# Tuning a nanobody against a single-stranded DNA-binding protein

A tyrosine sits on a strand of the single-stranded DNA-binding protein from Myxacorys almedinensis, offering a binder both a ring to lean on and a hydroxyl to hydrogen-bond with. The surface around it was the site for this nanobody. All structures and binding outcomes here were computed, not measured.

Target sequence: MSSAGLNKWIISGNLAADAQVKTVELKNGEQAQVASATLYVQKPRNREESFTVSLSIWEKSYAWRKLPSLKKGSLVICTGNLEPNPYISSNGNIPKAGLKMTVIDIDLDIVREPEEEQSEQAEQESKETAQITA

Starting nanobody: QVQLQESGGGLVQPGGSLRLSCAASGLTPGFKQMSWYRQAPGKERELVATTFLDIDIEQYADSVKGRFTISRDNAKNTVSLQMNSLKPEDTAVYYCNLERFRRRGAYDYWGQGTQVTVSS

Co-folded model of the target and the binder:
Amino acid sequence: MSSAGLNKWIISGNLAADAQVKTVELKNGEQAQVASATLYVQKPRNREESFTVSLSIWEKSYAWRKLPSLKKGSLVICTGNLEPNPYISSNGNIPKAGLKMTVIDIDLDIVREPEEEQSEQAEQESKETAQITA
Amino acid sequence: QVQLQESGGGLVQPGGSLRLSCAASGLTPGFKQMSWYRQAPGKERELVATTFLDIDIEQYADSVKGRFTISRDNAKNTVSLQMNSLKPEDTAVYYCNLERFRRRGAYDYWGQGTQVTVSS
């Protein structure tokens, strides 16, 4: 019977920068390319705050083919395996709890920017007016 | 309203050092990273160094690794760029950049820039 636990996570957020590709050496001595990126994930109750997830996209993954379309600021939806990524901060030498995702799938998300904000304001104003007349 | 003010530029001989400083005012919790960019005459603006505010990690352009160090002082809301072993090719206007991220993308705020000239 399998004893492996399920480790599949879906997160969404903005890329902090274009992904950076580097070559790394695997334990078996082979070399592979990996793209690294930082994802800002908005906190549920405060859109001005976020936490970060370090993304790894391996050369042989299906997600690798999406790299040319992934730019700084892009809103993406990522599916992958999540694991702790602890580190020591540069300022103050403070231990930090980090998160790393090995990406299985990644896609751009489409977000309506100014019109959605205008619609929310219009809906709020309509709601306030309707409450007064009702 | 965010305002960025650079200082510390000037004229220096090759091999010399300069320390740039960027004072930020009007910050809100949504700001995620501060960077130094530079632009030489006739060239595109290029990234030099970034500090990621929430995770406190730094990244550098390959051309400046080992020579430049970005650092920050949270109490004063300042970011500095220590530039050592300066070369003539480091001559540029250096800009402080501050970014916040929203669902729709990155929003950039720029200082006015400070001139760095490296010549004999």
């Amino acid at each position: 019977m399998s004893s492996a636990g399920l480790n599949k996570w879906i997160i969404s957020g903005n890329l902090a920068a274009d992904a950076q590709v580097k070559t790394v050496e695997l334990k078996n001595g082979e070399q592979a390319q990996v793209a690294s990126a930082t994802l800002y994930v908005q906190k549920p109750r405060n859109r001005e705050e976020s936490f970060t997830v370090s993304l790894s996209i391996w050369e042989k993954s299906y997600a690798w083919r999406k790299l040319p379309s992934l730019k700084k600021g892009s809103l993406v939806i990522c599916t992958g395996n999540l694991e702790p990524n602890p580190y020591i901060s540069s300022n103050g030498n403070i231990p930090k709890a980090g998160l790393k995702m090995t990406v299985i799938d990644i896609d751009l998300d489409i977000v309506r920017e100014p019109e959605e904000e205008q619609s929310e304001q219009a809906e709020q104003e309509s709601k306030e007016t309707a409450q007064i007349t009702a | 309203q965010v305002q960025l003010q650079e200082s510390g530029g000037g004229l220096v001989q090759p091999g010399g050092s300069l320390r740039l400083s960027c004072a930020a005012s009007g910050l809100t919790p949504g700001f995620k990273q501060m960077s130094w960019y530079r632009q030489a005459p006739g060239k595109e603006r290029e990234l030099v160094a970034t500090t990621f505010l929430d995770i406190d990690i730094e990244q550098y352009a390959d051309s400046v690794k080992g020579r430049f160090t970005i650092s920050r002082d949270n109490a004063k809301n300042t970011v500095s760029l220590q530039m050592n072993s300066l070369k003539p090719e480091d001559t540029a206007v250096y800009y402080c950049n501050l970014e916040r991220f929203r669902r729709r993308g990155a929003y950039d705020y720029w200082g006015q820039g400070t001139q760095v000239t490296v010549s004999s």

Numbering runs sequentially along each chain. At the start, binder K32, Q33 and F101 gathered around that tyrosine, target Y40. CDR2 lay against target S90, while CDR3 reached target N14, K72 and E113. Each trial mutated the parent sequence, meaning the best binder so far.

## Trial 1: R103V, R104S, G105N

The predicted binding call for R103V, R104S and G105N was a large loss. In CDR3, R103 had rested on target V111 and R104 on target E113, while G105 grazed target N14 and G73. The variant could not be placed reliably. Shortening both arginines may have cost the loop its reach.

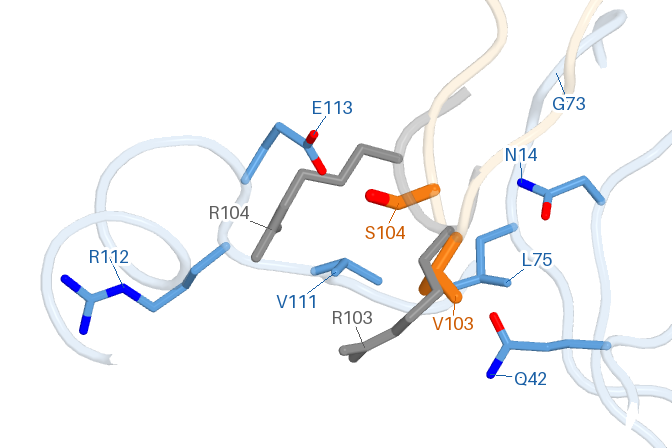
R103V and R104S overlaid on the parent's pose near target V111 and E113, with old side chains gray, new ones orange and target residues blue. These views use one predicted model apiece and draw its polar contacts as dashes; a bond that most other predictions lack is treated as absent in the text.

## Trial 2: G30S, R103L, G105L

In the model, G30S, R103L and G105L seemed highly unfavorable to binding. Both binder glycines had only brushed the target, whereas R103 had leaned on target V111. No dependable pose emerged. Losing R103 was a suspect again, though replacing glycines can also strain a loop.

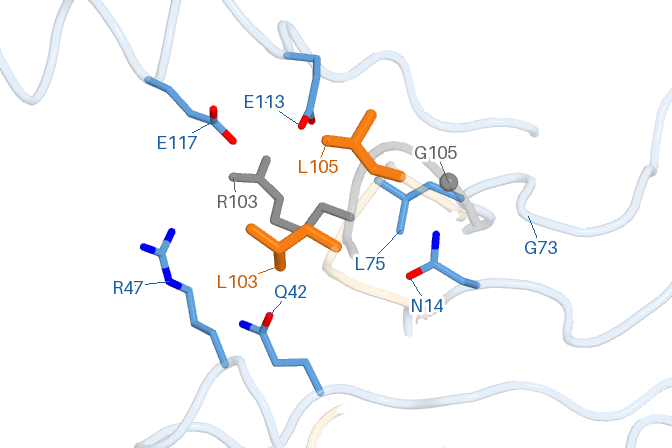
R103L and G105L overlaid on the parent's pose near target N14, G73 and L75.

## Trial 3: G30D, R100K, D108P

G30D, R100K and D108P were predicted to leave the binder holding on more tightly. In CDR1, D30 settled against target E48 and made a backbone-to-backbone hydrogen bond with it, perhaps outweighing their like charges. Binder positions 100 and 102 lost their salt bridges to that glutamate, and P108 made no lasting contact. Meanwhile, binder R103 reached target L75, and binder R104 paired with target E117. All three mutations entered the parent sequence.

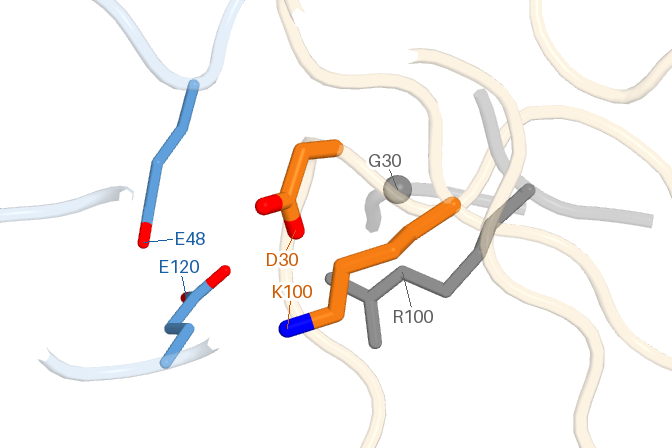
G30D and R100K with target E48 and E120.

## Trial 4: D54E, K100R, P108D

Here was the deal with D54E, K100R and P108D: predicted binding was worse. Binder position 54 skimmed target S50 and K96 either way, R100 found no steady partner, and D108 only grazed the surface. Binder R104 lost its salt bridge to target E117, so the cost may have been indirect.

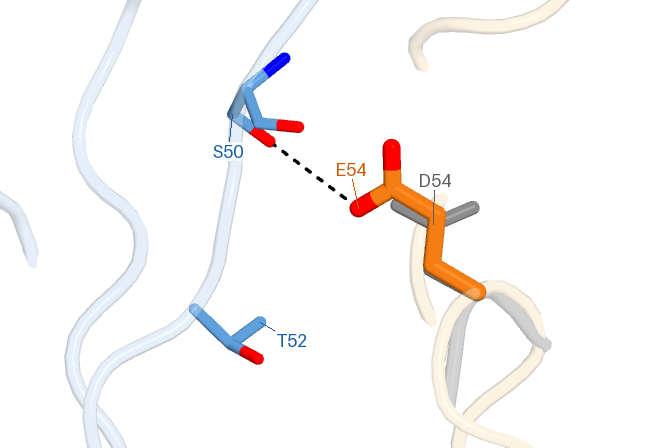
D54E beside target S50 and T52.

## Trial 5: D54N, A106K, Y107R

With D54N, A106K and Y107R, the binder's modelled hold was far weaker. It adopted a different pose, in which N54 of CDR2 hydrogen-bonded to the target's Q33. Neither new positive side chain in CDR3 found a steady partner. The old residues had made little contact, so lost contacts at these positions do not explain the drop.

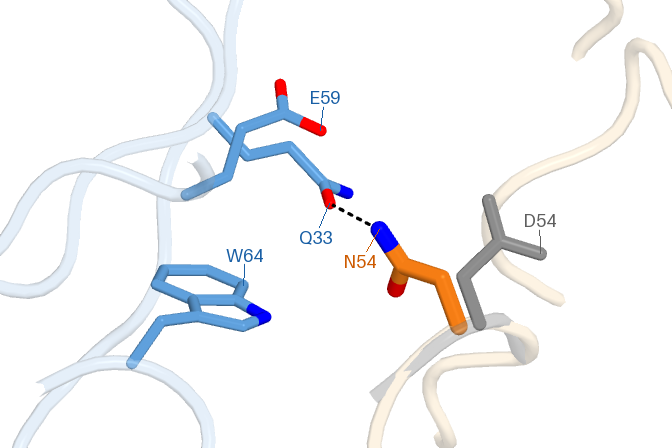
D54N with target Q33, E59 and W64, the old binder overlaid on the new pose.

## Trial 6: D30N, R102W, R103K

Summed up briefly, the prediction for D30N, R102W and R103K was much worse. Binder D30 had held target E48, and both arginines had bonded through their backbones to target N14, with R102 also pairing with target E116. The variant had no trustworthy pose. Keeping a positive charge at 103 was not enough in this combination.

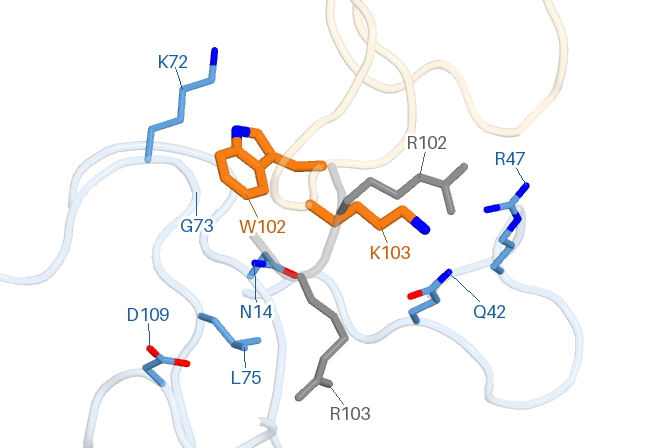
R103K and R102W near target N14, L75 and D109.

## Trial 7: D56L, E58D, R104E

The computed verdict on D56L, E58D and R104E was a heavy loss. The pose shifted, and CDR2 positions 56 and 58 gave up their hydrogen bonds around target S90 and N91. Binder R104 had formed salt bridges with target E113 and E117, and E104 kept neither. A glutamate would plausibly be repelled there, though the CDR2 changes could matter as much.

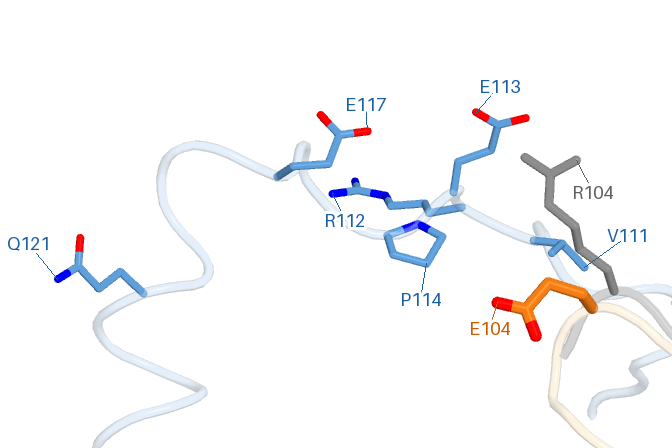
R104E near target V111, E113 and E117.

## Trial 8: R102L

Placed alone in the parent sequence, R102L appeared favorable to predicted binding. This CDR3 position kept its backbone bond to target N14 and traded a salt bridge with target E116 for packing against target E117 and E120. Glutamates have nonpolar carbons beneath their charged tips, which may suit leucine.

Binder Y107 also gained contact with target E120, and binder P108 a backbone bond to target Q124. R102L was carried forward.

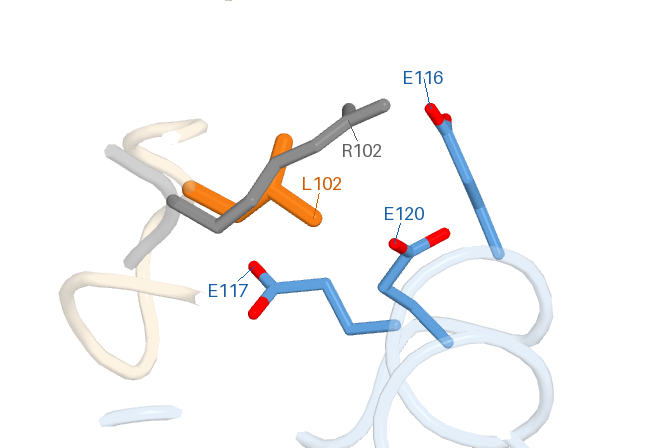
R102L with target E116, E117 and E120.

## Trial 9: D30G, L102R, P108D

The reversions D30G, L102R and P108D were expected to leave the binder attached far less tightly. Binder G30 kept a backbone bond to target E48 but stopped packing against it. R102 swapped target E117 and E120 for a salt bridge to target E48, and position 108 lost its bond to target Q124. Binder R104 also let go of target V111 and lost its pairing with target E113. The new salt bridge apparently could not compensate.

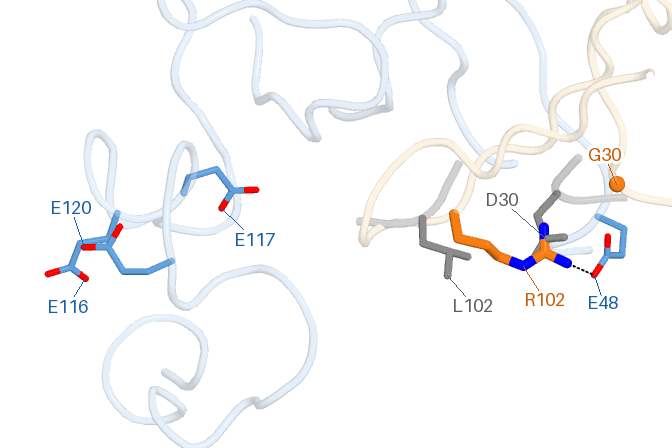
L102R and D30G with target E48, E117 and E120.

## Trial 10: Y107L

In the Y107L variant, the predicted grip was much weaker. This CDR3 tyrosine had hydrogen-bonded to target E117 and lain along target E120, Q121 and Q124. Leucine merely brushed target E125, and the pose shifted. As the only mutation, it suggests that this parent relied on the broad ring, its hydroxyl or both.

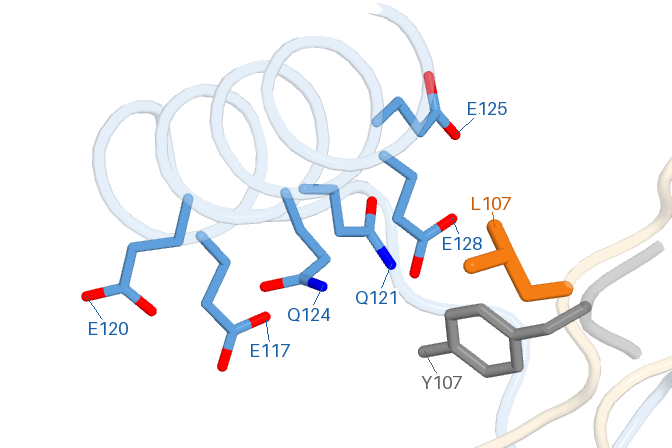
Y107L near target E117, E120, Q121 and Q124.

## Trial 11: D30G, K100R, L102G

The story with D30G, K100R and L102G was poorer computed binding. In a shifted pose, binder G30 scarcely reached target E48, while binder position 100 moved its salt bridge from target E120 to E48. G102 kept the backbone bond to target N14 but lost leucine's packing, consistent with that side chain being useful.

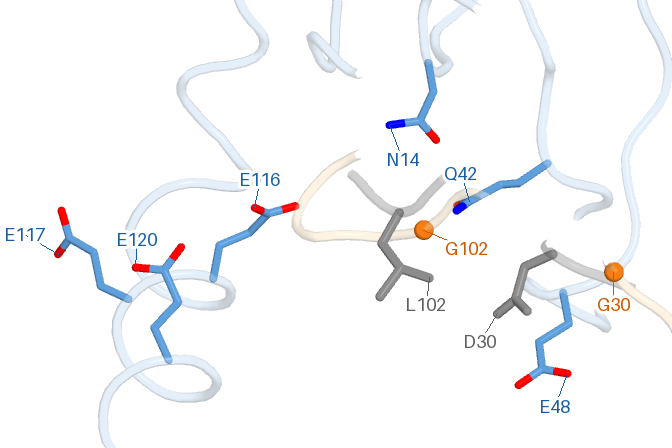
L102G and D30G with target N14, E48, E117 and E120.

## Trial 12: F101L, L102V, R104F

My short summary of the prediction for F101L, L102V and R104F would be far worse. Binder F101 had nestled among target A16, Y40 and K72, while L102 and R104 had engaged the target's acidic stretch from E113 to E120. No convincing pose remained. Smaller side chains at 101 and 102, or the missing charge at 104, could each be responsible.

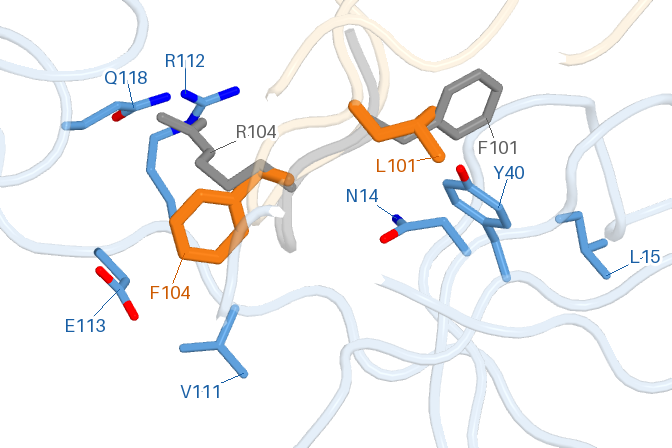
R104F and F101L near target Y40, V111 and E113.

## Trial 13: P29S, K32R, E58I

The modelled call for P29S, K32R and E58I was a steep loss. Binder P29 had touched target E48, K32 had lain on target Y40 while bonding to target E48 and S50, and E58 had bonded to target S90. The variant's placement was too uncertain to show which change mattered.

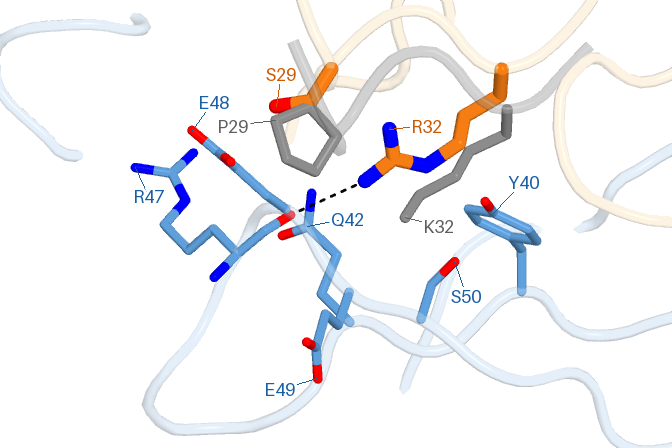
K32R and P29S near target Y40, E48 and S50.

## Trial 14: I57R, K100R, A106V

I57R, K100R and A106V looked favorable to binding in the prediction. In CDR2, position 57 exchanged packing on target Y87 for a hydrogen bond to target T38, plausibly helped by arginine's long polar side chain. In CDR3, V106 rested against target K72, where alanine had only grazed target G73. Position 100 lost its salt bridge to target E120. All three joined the parent sequence, and none can be credited alone.

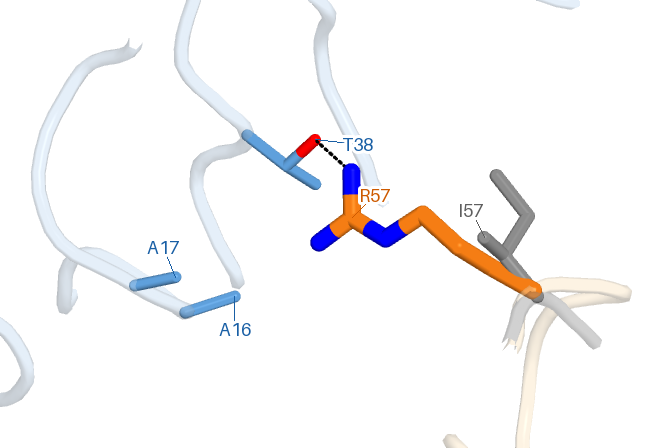
I57R with target A16, A17 and T38, the old binder overlaid on the new pose.

## Trial 15: T28I, D30R, E99A

T28I, D30R and E99A probably loosened binding, according to the model. An arginine facing target E48 sounds attractive, but binder R30 packed there and bonded to the backbone without forming a salt bridge. E99A removed the binder's salt bridge to target K72, I28 made no steady contact, and the pose shifted.

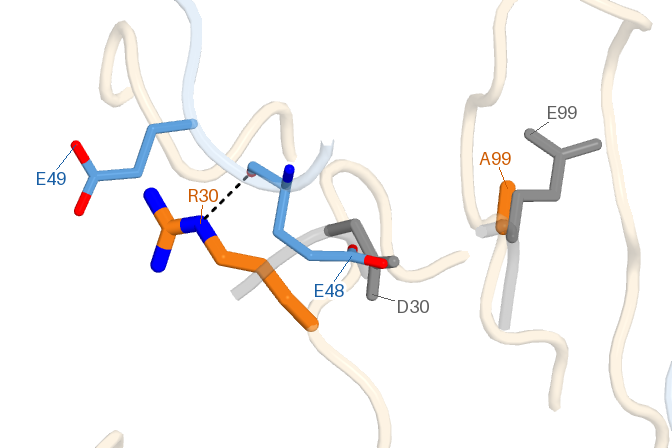
D30R and E99A with target E48 and E49, the old binder overlaid on the new pose.

## Trial 16: Q33L, E58T, P108D

The upshot of Q33L, E58T and P108D was much worse predicted binding, with no reliable pose. Binder Q33 had hydrogen-bonded to target Y40, K72 and the backbone of A16, which leucine's side chain cannot do. Binder E58 and P108 had lacked steady contacts, making Q33L the likeliest, though unproven, cause.

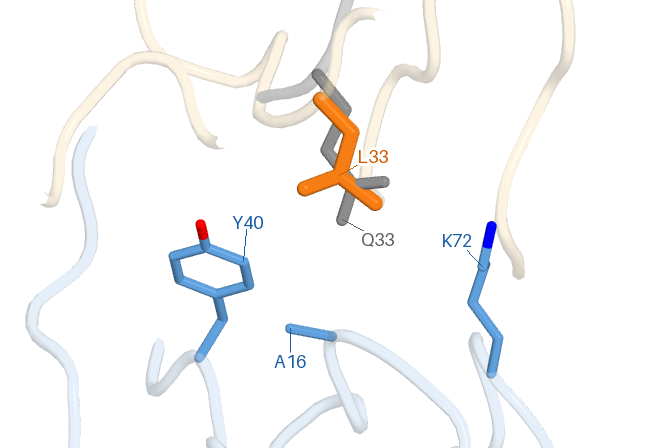
Q33L among target A16, Y40 and K72.

## Trial 17: E99A, R104G, P108D

With E99A, R104G and P108D, the computed hold was weaker. The salt bridge to target K72 passed from binder position 99 to D108, while position 104 made only glancing contact before and after. The pose shifted, and binder P29 and D30 lost contacts with target E48. Pairing with the same lysine from elsewhere was apparently not enough.

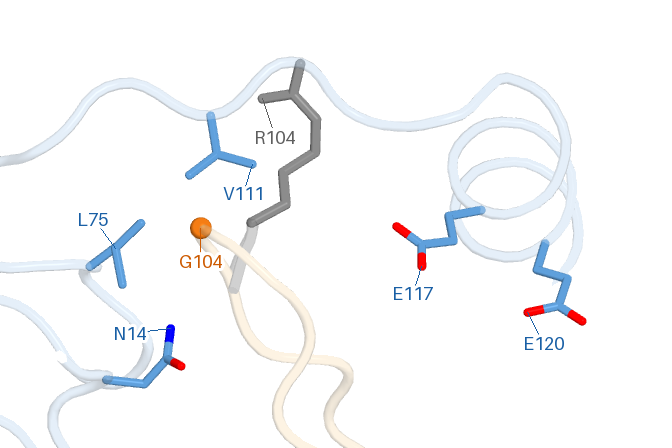
R104G near target N14, V111 and E120.

## The resulting design

The best design came from trial 14. It carried G30D, I57R, R102L, A106V and D108P, with position 100 back at arginine. It was predicted to bind far better than the start, with moderate confidence in the interface.

Final sequence: QVQLQESGGGLVQPGGSLRLSCAASGLTPDFKQMSWYRQAPGKERELVATTFLDIDREQYADSVKGRFTISRDNAKNTVSLQMNSLKPEDTAVYYCNLERFLRRGVYPYWGQGTQVTVSS

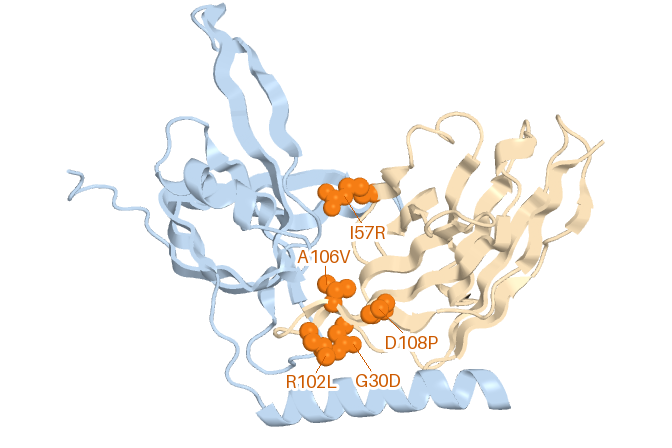
The final complex, with the target pale blue, the binder pale orange and side chains that differ from the start as orange spheres.

## What this target wants

The predictions favored a mixed polar and aromatic core around target A16, Y40 and K72. The binder supplied a ring at 101, a hydrogen-bonding glutamine at 33, a lysine at 32 and an acid at 99, with a compact valine at 106 alongside. At the edges, they favored binder P29 and D30 against target E48, D56 bonding to target S90, and a long polar side chain at 57 reaching target T38.

In CDR3, the favored design bonded its backbone to target N14 and kept R103, which ended up paired with target D109 and E113. Leucine over arginine at 102 and tyrosine over leucine at 107 were the only preferences tested singly, although their side-chain contacts did not persist in the final model.

The remaining advice rests on grouped mutations. The predictions argued against replacing binder D30, R103 or R104, returning P108 to aspartate, or putting leucine at the polar positions 33 and 56. Nor did they reliably reward adding positive charge near the target's glutamates, where packing and backbone hydrogen bonds seemed at least as useful.